A protein surface rich in charged side chains poses a chemical problem: a binder must displace the water around those groups and offer enough packing and polar partners in return. The site considered here, on a bacterial 5-formyltetrahydrofolate cyclo-ligase, mixes acidic, basic and small nonpolar residues across helices and loops. The binder is a nanobody. All structures and binding outcomes below come from computation, not experiment.

Target sequence: MTTKAQIRRMIWDKLEREDIAAFPRPCHGRIPNFVGNREATMRLLELEEFQKARCVFCAPDHTLRAARDLVLAQGKVLAAATPHMKSFVELRGRVNTSIRGLIKHGRPLRTPVDLIVQGSVAVDLKGNRLGKGKGYGDREIAYLKERGLARPDVKVVTIVHDAQIVDDLSALMSEDDVPVDYILTPTRCISTSRLTDGKTD

Starting nanobody: QWQLVESGGGLVQAGGSLRLSCTASGFTGTVPYMGWYRQTAGNEREWVAFIISGGVTRYADSVKGRFTISRDNAKNTVYLQMNSLKPEDTAVYYCATVKSWYSSELSWGQGTPVTVSS

The two are predicted to dock like this:
Amino acid sequence: MTTKAQIRRMIWDKLEREDIAAFPRPCHGRIPNFVGNREATMRLLELEEFQKARCVFCAPDHTLRAARDLVLAQGKVLAAATPHMKSFVELRGRVNTSIRGLIKHGRPLRTPVDLIVQGSVAVDLKGNRLGKGKGYGDREIAYLKERGLARPDVKVVTIVHDAQIVDDLSALMSEDDVPVDYILTPTRCISTSRLTDGKTD
Amino acid sequence: QWQLVESGGGLVQAGGSLRLSCTASGFTGTVPYMGWYRQTAGNEREWVAFIISGGVTRYADSVKGRFTISRDNAKNTVYLQMNSLKPEDTAVYYCATVKSWYSSELSWGQGTPVTVSS
């Protein structure tokens, strides 16, 4: 049986072999950045949930830097976690959203989160998501819900390259794995199906 | 394996009040999350309010100031006090919970209809 670790290695190796991975490289052990990241990120503007959101949470990974910047550029509140979930912060206005910027400019998160943006190593069309193996992405979402800073049914968006979409992760998922509702790639905006098999495109 | 049972719905005149309750059974310990949603014909369920086991409450803008959510942890029961009711509050009201903070799938009760007449 294929393991989560084997799938992560397959995807990391593929992204490096095909020269899809972008800074920081090598992508092994990370949520990968990839060629076309900006195009994938801009598809947030196509989502009604993003258009209506007053506060958007984005994970601190480098691949989501453009998403963090876009949230602020749209006049929204940016919620974020600092690395290793040391703190949860909110930012407003024209500020640096690198990890240093989150630490320097962040204030304690108090604004309710309307949409969550996460990075992934792999996803499937059912919305199953595989992170880099530390579980921080799933625990960040659980923390928000546990504190009343997000509804349990808050929508989750992930931003990946098309090469990170795999056939079926269902056999590997546990109760502690938070699914995604939307997949954004350089070429597509996909609504996942969390109730049925076989949704294509 | 838990069940949610709502009660307290009915017909009320505009400006009136109703108190909904929802009891969770089959759950061991304190239920971490209890929420209320409502649904009108032909529309998706709309979030109304929630309360978590630590006591934090949140409300949709459309009901803020008129509705109050509270809970009795010993009974695993949540209450929705609905005051100053308006005809647009007419809907089937559903109680909802989650299995864990990692789950995005809500478990639903059967619903309790509320009709607010003008």
């Amino acid at each position: 049986m294929t393991t989560k670790a084997q799938i992560r290695r397959m995807i990391w190796d593929k992204l490096e072999r095909e020269d899809i991975a972008a800074f920081p490289r090598p992508c092994h052990g990370r949520i990968p950045n990839f060629v076309g990241n900006r195009e994938a990120t801009m598809r947030l503007l196509e989502l009604e949930e993003f258009q209506k959101a007053r506060c958007v949470f984005c994970a601190p990974d480098h691949t989501l830097r453009a998403a963090r910047d876009l949230v602020l550029a749209q006049g929204k509140v940016l919620a974020a976690a600092t690395p290793h979930m040391k703190s949860f912060v909110e930012l407003r206005g024209r500020v640096n959203t690198s990890i240093r910027g989150l630490i320097k400019h962040g204030r304690p998160l108090r604004t309710p989160v309307d949409l969550i943006v996460q990075g992934s190593v792999a996803v499937d069309l059912k919305g199953n998501r595989l992170g880099k193996g530390k579980g921080y992405g799933d625990r960040e979402i659980a923390y928000l819900k546990e504190r009343g800073l997000a509804r349990p049914d808050v929508k989750v968006v992930t931003i990946v390259h098309d090469a990170q979409i795999v056939d079926d992760l269902s056999a590997l998922m546990s109760e502690d794995d938070v699914p995604v509702d939307y997949i954004l790639t350089p070429t597509r905006c996909i609504s996942t199906s969390r109730l049925t098999d076989g949704k294509t495109d | 394996q838990w069940q949610l049972v709502e009660s307290g719905g009915g017909l009320v005149q505009a400006g009136g009040s109703l108190r909904l309750s929802c009891t969770a059974s089959g759950f061991t310990g304190t239920v971490p999350y209890m929420g209320w949603y409502r649904q009108t014909a032909g529309n998706e369920r709309e979030w109304v309010a929630f309360i978590i086991s630590g006591g934090v409450t949140r409300y949709a803008d459309s009901v803020k100031g008129r509705f109050t959510i509270s809970r009795d942890n010993a009974k695993n029961t949540v209450y929705l006090q609905m005051n100053s009711l308006k005809p647009e509050d007419t809907a089937v009201y559903y109680c909802a919970t989650v299995k864990s903070w990692y789950s995005s799938e809500l478990s639903w009760g059967q619903g309790t209809p509320v009709t607010v007449s003008s």

Residues are numbered sequentially along each chain, not by an antibody scheme. Every edit is to the nanobody, and each trial is built on and compared with the best design so far.

## Trial 1: W101R and S104Q

In the binder's third complementarity-determining region (CDR3), W101 rests against target A142, K145 and E146, while S104 grazes target K145, P152, D153 and R194. Predicted affinity decreases with these edits, and both are dropped. The variant cannot be placed reliably, so its contacts are unknown. Arginine may be a poor substitute for a flat ring, or glutamine may crowd position 104.

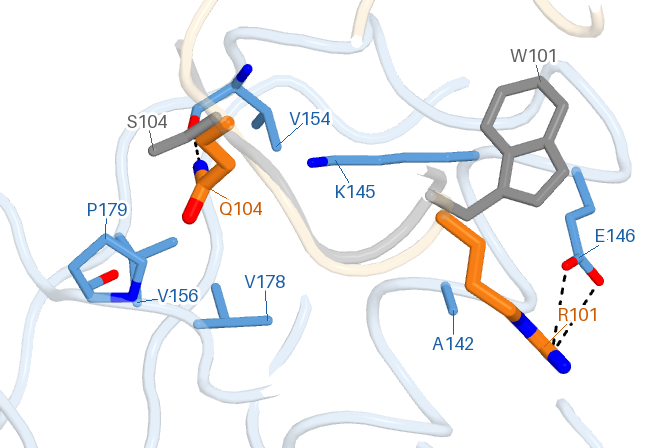
W101R and S104Q near target A142, K145 and E146, with old side chains gray, new ones orange and target residues blue. Dashes in these pictures mark polar contacts in a single prediction; the text goes by what most predictions agree on, which may be fewer bonds.

## Trial 2: V56P and Y102W

Binder V56, in CDR2, brushes target R147 and G148. Binder Y102, in CDR3, nestles among target D138, R139, A142, D176 and V178. Predicted binding is far weaker, so the starting design stays. No dependable complex emerges. Tryptophan may be too large for the tyrosine's niche, though proline could also distort CDR2.

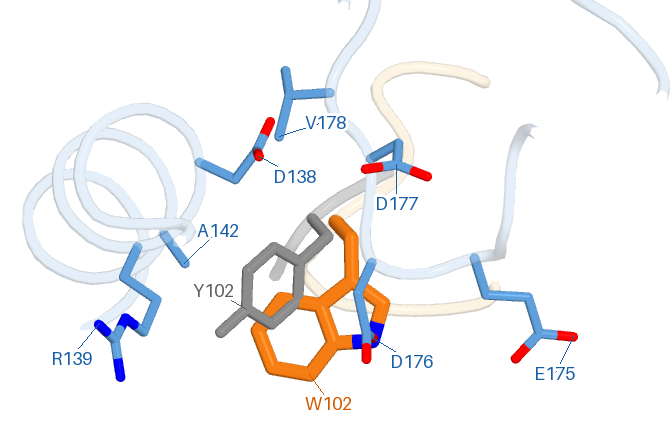
Y102W laid onto the earlier pose, among target D138, R139, A142, D176 and V178.

## Trial 3: W101K and S104Y

Lysine replaces the ring lying on target A142, K145 and E146, and tyrosine replaces the serine beside target P152. The result is a large decrease in predicted affinity, and neither edit is kept. The binding geometry is uncertain. As in trial 1, a lost ring, an added positive charge near target K145 and extra bulk at binder position 104 are all plausible causes.

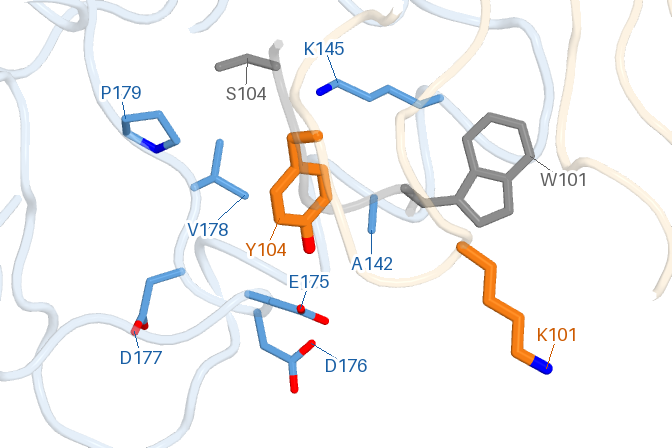
W101K and S104Y laid onto the earlier pose, near target A142, K145 and V178.

## Trial 4: V56G and S100T

Both binder residues are peripheral: V56 skims target R147 and G148, and S100, in CDR3, skims target E175. Predicted affinity is essentially unchanged, and the edits are not adopted. The glycine makes no lasting contact, while the threonine touches target E175 as lightly as serine did. Such glancing contacts seem to contribute little.

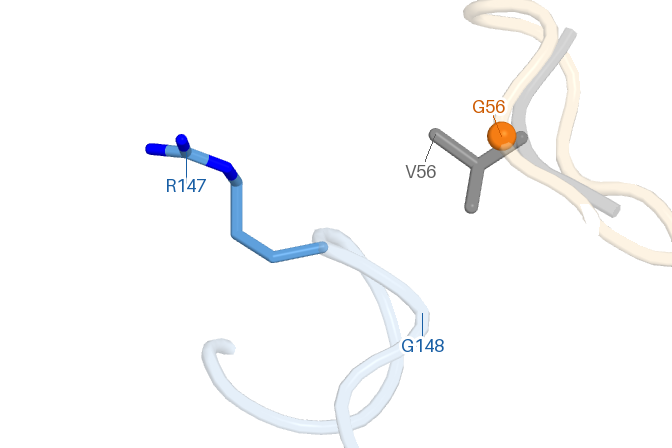
V56G beside target R147 and G148.

## Trial 5: Y33M, F50D and S103Q

Binder Y33, in CDR1, lies against target P152, and binder F50, in CDR2, covers target G148 and R151. In CDR3, the backbone of S103 hydrogen-bonds to target K145. Predicted binding becomes much weaker, and all three edits are discarded. Without a trustworthy structure the cause is open, but putting aspartate where a ring packs probably carries a high cost in shed water.

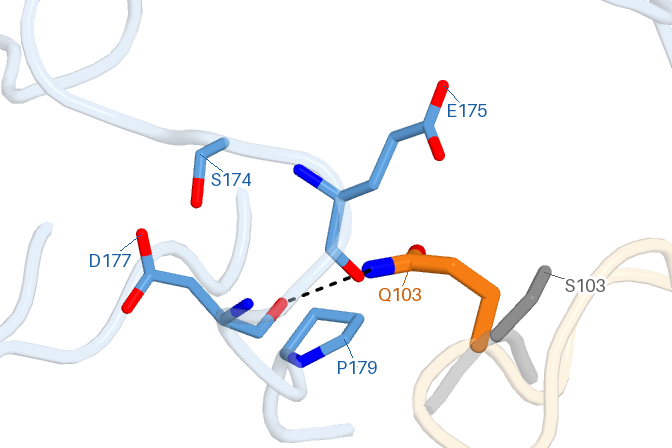
S103Q near target S174, E175, D177 and P179.

## Trial 6: Y33W, I52P and Y102I

Binder Y33 contacts target P152, I52 in CDR2 leans on target R147, and binder Y102 fills the niche around target A142 and V178. Predicted affinity decreases sharply, leaving the starting design in place. The new contacts cannot be established. Isoleucine may fill the niche poorly, but the larger ring or the proline could equally be responsible.

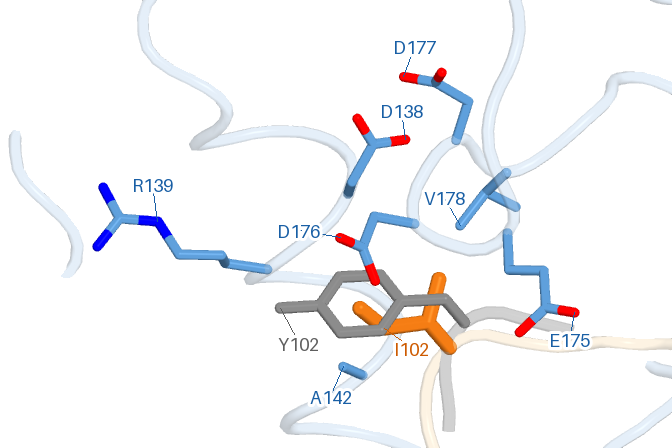
Y102I among target D138, R139, A142, D176 and V178.

## Trial 7: W101Y and E105Q

Binder W101 lies along target A142, K145 and E146, whereas E105, in CDR3, has no consistent partner. Predicted binding stays about the same, so the edits are not carried forward. The tyrosine covers the same target residues, and the glutamine remains unengaged. This suggests that either aromatic ring can lie on the alanine and the nonpolar stems of its charged neighbours.

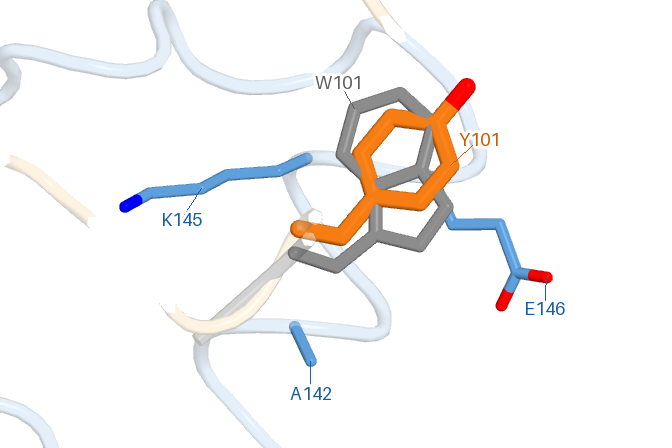
W101Y against target A142, K145 and E146.

## Trial 8: I52V, S100N and E105D

Binder I52 leans on target R147, binder S100 grazes target E175, and binder E105 is unpaired. Predicted affinity increases, making this the best design so far.

Binder D105 forms a salt bridge with target R194. Binder V52 only brushes target K145, E146 and G148, and binder N100 still grazes target E175. Elsewhere, binder W108 gains a hydrogen bond to the backbone of target T200. The shorter acid may hold its charge better placed for the arginine, although no edit is tested alone.

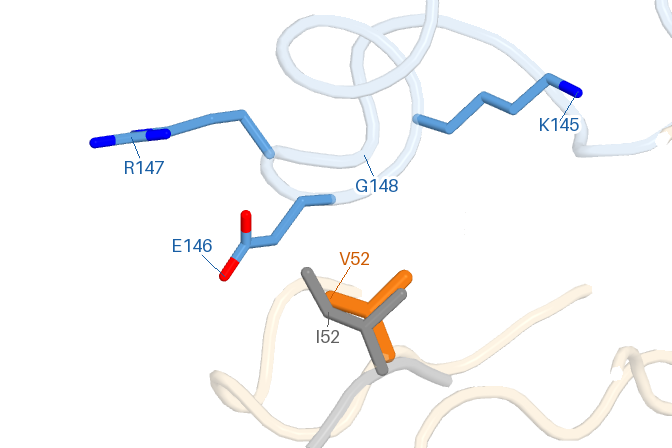
I52V near target K145, E146, R147 and G148.

## Trial 9: V56Y, N100R and W101V

Binder V56 lightly touches target R147 and G148, binder N100 borders target E175, and binder W101 covers the target helix around K145. Predicted binding is far weaker, so the trial 8 design stands. No reliable arrangement is found. Valine probably cannot span the surface that a ring covers, and the two enlarged side chains may add crowding.

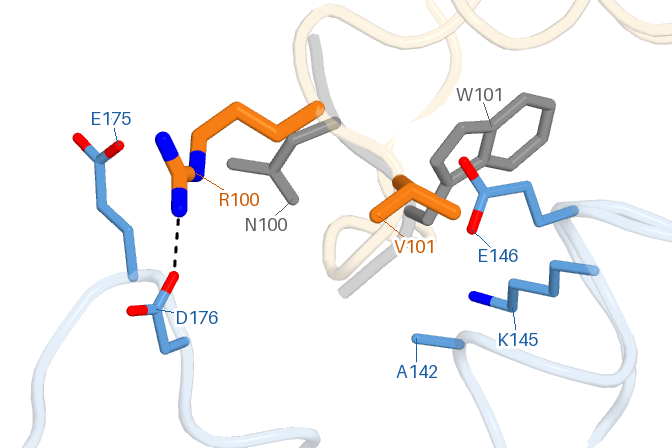
W101V and N100R near target A142, K145, E146 and E175.

## Trial 10: G55E and T57P

Neither G55 nor T57, both in CDR2, holds a stable contact with the target. With the pair of edits, predicted binding is stronger, and both are carried forward.

Binder E55 now lies against target R147 and forms a salt bridge with it, while the proline has no persistent partner. Binder V52 settles onto target G148, and the hydrogen bond from binder W108 to target T200 disappears. The new charge pair is the likeliest explanation, but proline may also help by stiffening CDR2.

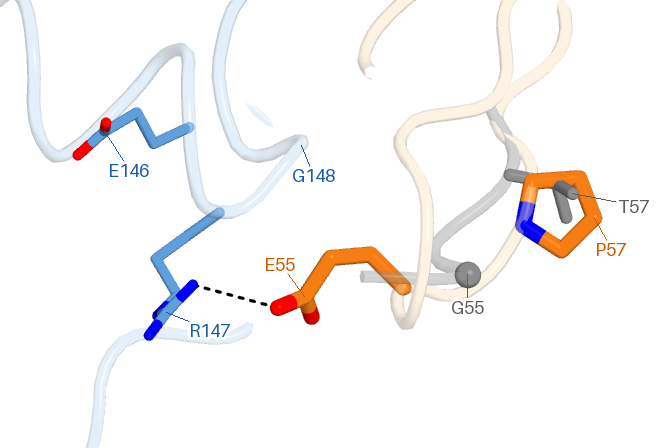
G55E and T57P near target E146, R147 and G148, with the old binder laid onto the new pose.

## Trial 11: E55W, Y102D and S103E

Binder E55 pairs with target R147, binder Y102 sits by target D138 and D176, and the backbone of binder S103 bonds to target K145. A large decrease in predicted affinity follows, and the trial 10 design remains. Although the structure is uncertain, tryptophan cannot keep the salt bridge, and the new acids may be repelled by the target's aspartates.

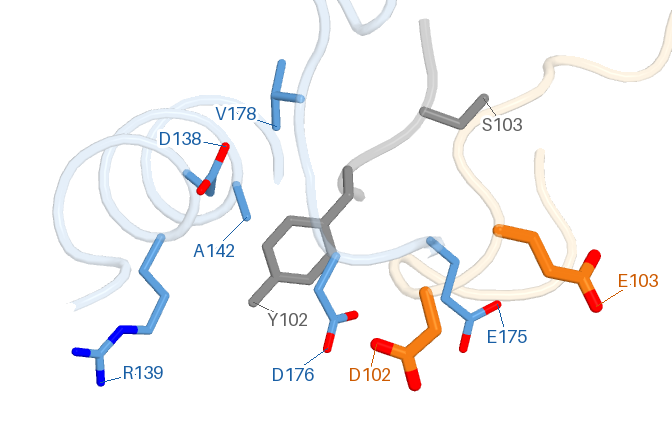
Y102D and S103E laid onto the earlier pose, near target D138, R139, E175 and D176.

## Trial 12: Y33M and Y102V

These edits replace the tyrosine on target P152 and the one among target D138, R139, A142, D176 and V178. Predicted binding is much weaker, and both are set aside.

Binder M33 still meets target P152, now joined by binder F50. Binder V102 keeps target D138 and D176 but loses R139, A142 and V178. That points to an underfilled niche as the main cost, though methionine may share the blame.

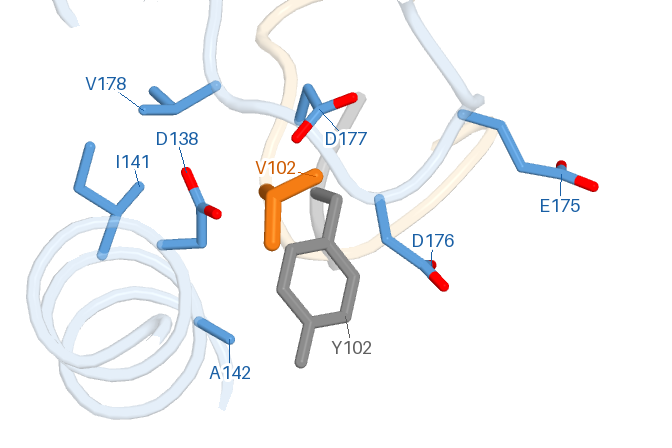
Y102V among target D138, A142, D176 and V178.

## Trial 13: E55G, N100T and S104D

Binder E55 pairs with target R147, binder N100 skims target E175, and binder S104 by now hydrogen-bonds to the backbone of target P152. Predicted affinity decreases greatly, so none of the edits is kept. The variant has no well-defined placement. Glycine necessarily gives up the salt bridge, and a charged aspartate cannot donate a hydrogen bond as serine can; either loss could matter.

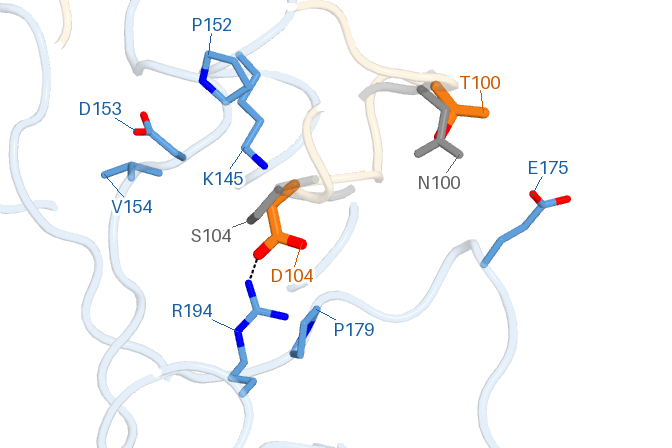
S104D and N100T near target K145, P152, D153 and E175.

## Trial 14: T30V and Y33F

In CDR1, T30 has no regular target contact, and Y33 rests on target P152. Predicted affinity increases, and this becomes the best design so far. The phenylalanine stays on the proline and the valine remains unengaged, so the contacts do not explain the gain. The tyrosine's hydroxyl at least appears dispensable.

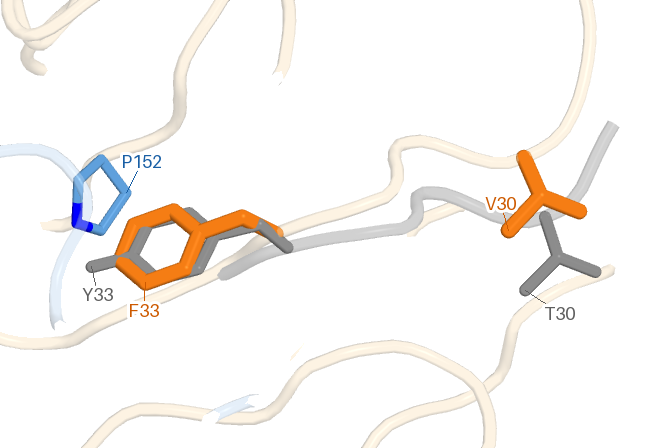
Y33F and T30V, shown with target P152.

## Trial 15: K99P and S104Y

In CDR3, K99 forms a salt bridge with target E175, and S104 hydrogen-bonds to target K145 and the backbone of target P152. Predicted binding is far weaker, and the edits are rejected. No convincing complex is obtained. Proline removes the charge and may bend the loop, while tyrosine probably cannot fit where serine does.

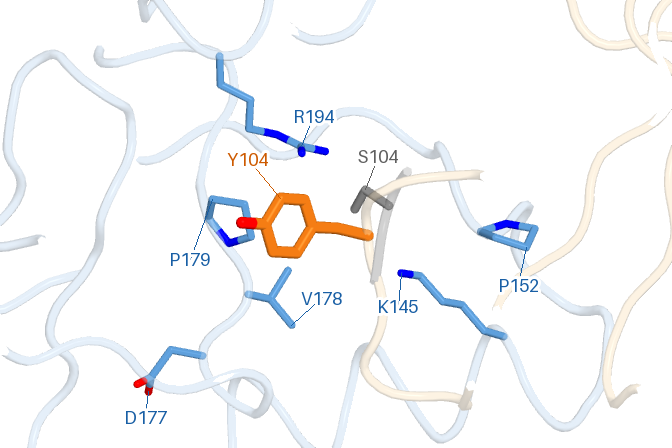
S104Y near target K145, P152, P179 and R194.

## What the target asks of a binder

The best design overall comes from trial 14 and carries T30V, Y33F, I52V, G55E, T57P, S100N and E105D. Its predicted binding is far stronger than the starting design's, and its interface is modelled with confidence.

Final sequence: QWQLVESGGGLVQAGGSLRLSCTASGFTGVVPFMGWYRQTAGNEREWVAFIVSGEVPRYADSVKGRFTISRDNAKNTVYLQMNSLKPEDTAVYYCATVKNWYSSDLSWGQGTPVTVSS

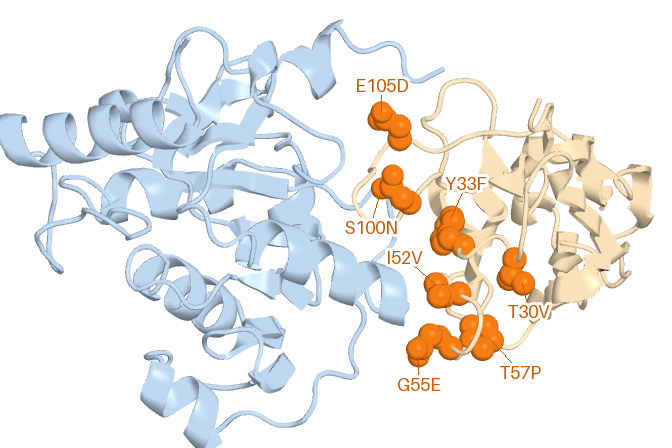
The final complex, with the target pale blue, the binder pale orange and side chains that differ from the start as orange spheres.

The predictions favor an aromatic centre on the binder: tyrosine at 102 in the niche around target A142 and V178, tryptophan or tyrosine at 101 along the target helix, and phenylalanine at 33 on target P152. Binder W47 and F50 cover target R151, while binder Y37 and R58 hydrogen-bond to target D153 and the G148 backbone, respectively.

Around that centre, they favor complementary charges: binder E55 with target R147, binder D105 with target R194, binder K99 with target E175, and the never-edited binder D61 with target R54. Small serines suit binder positions 103 and 104, close to target K145.

The predictions argue against nonaromatic residues at binder position 101, replacing Y102, adding bulk or charge at 103 or 104, and breaking established salt bridges. Because every trial combines edits, each of these preferences is an inference from the overall pattern.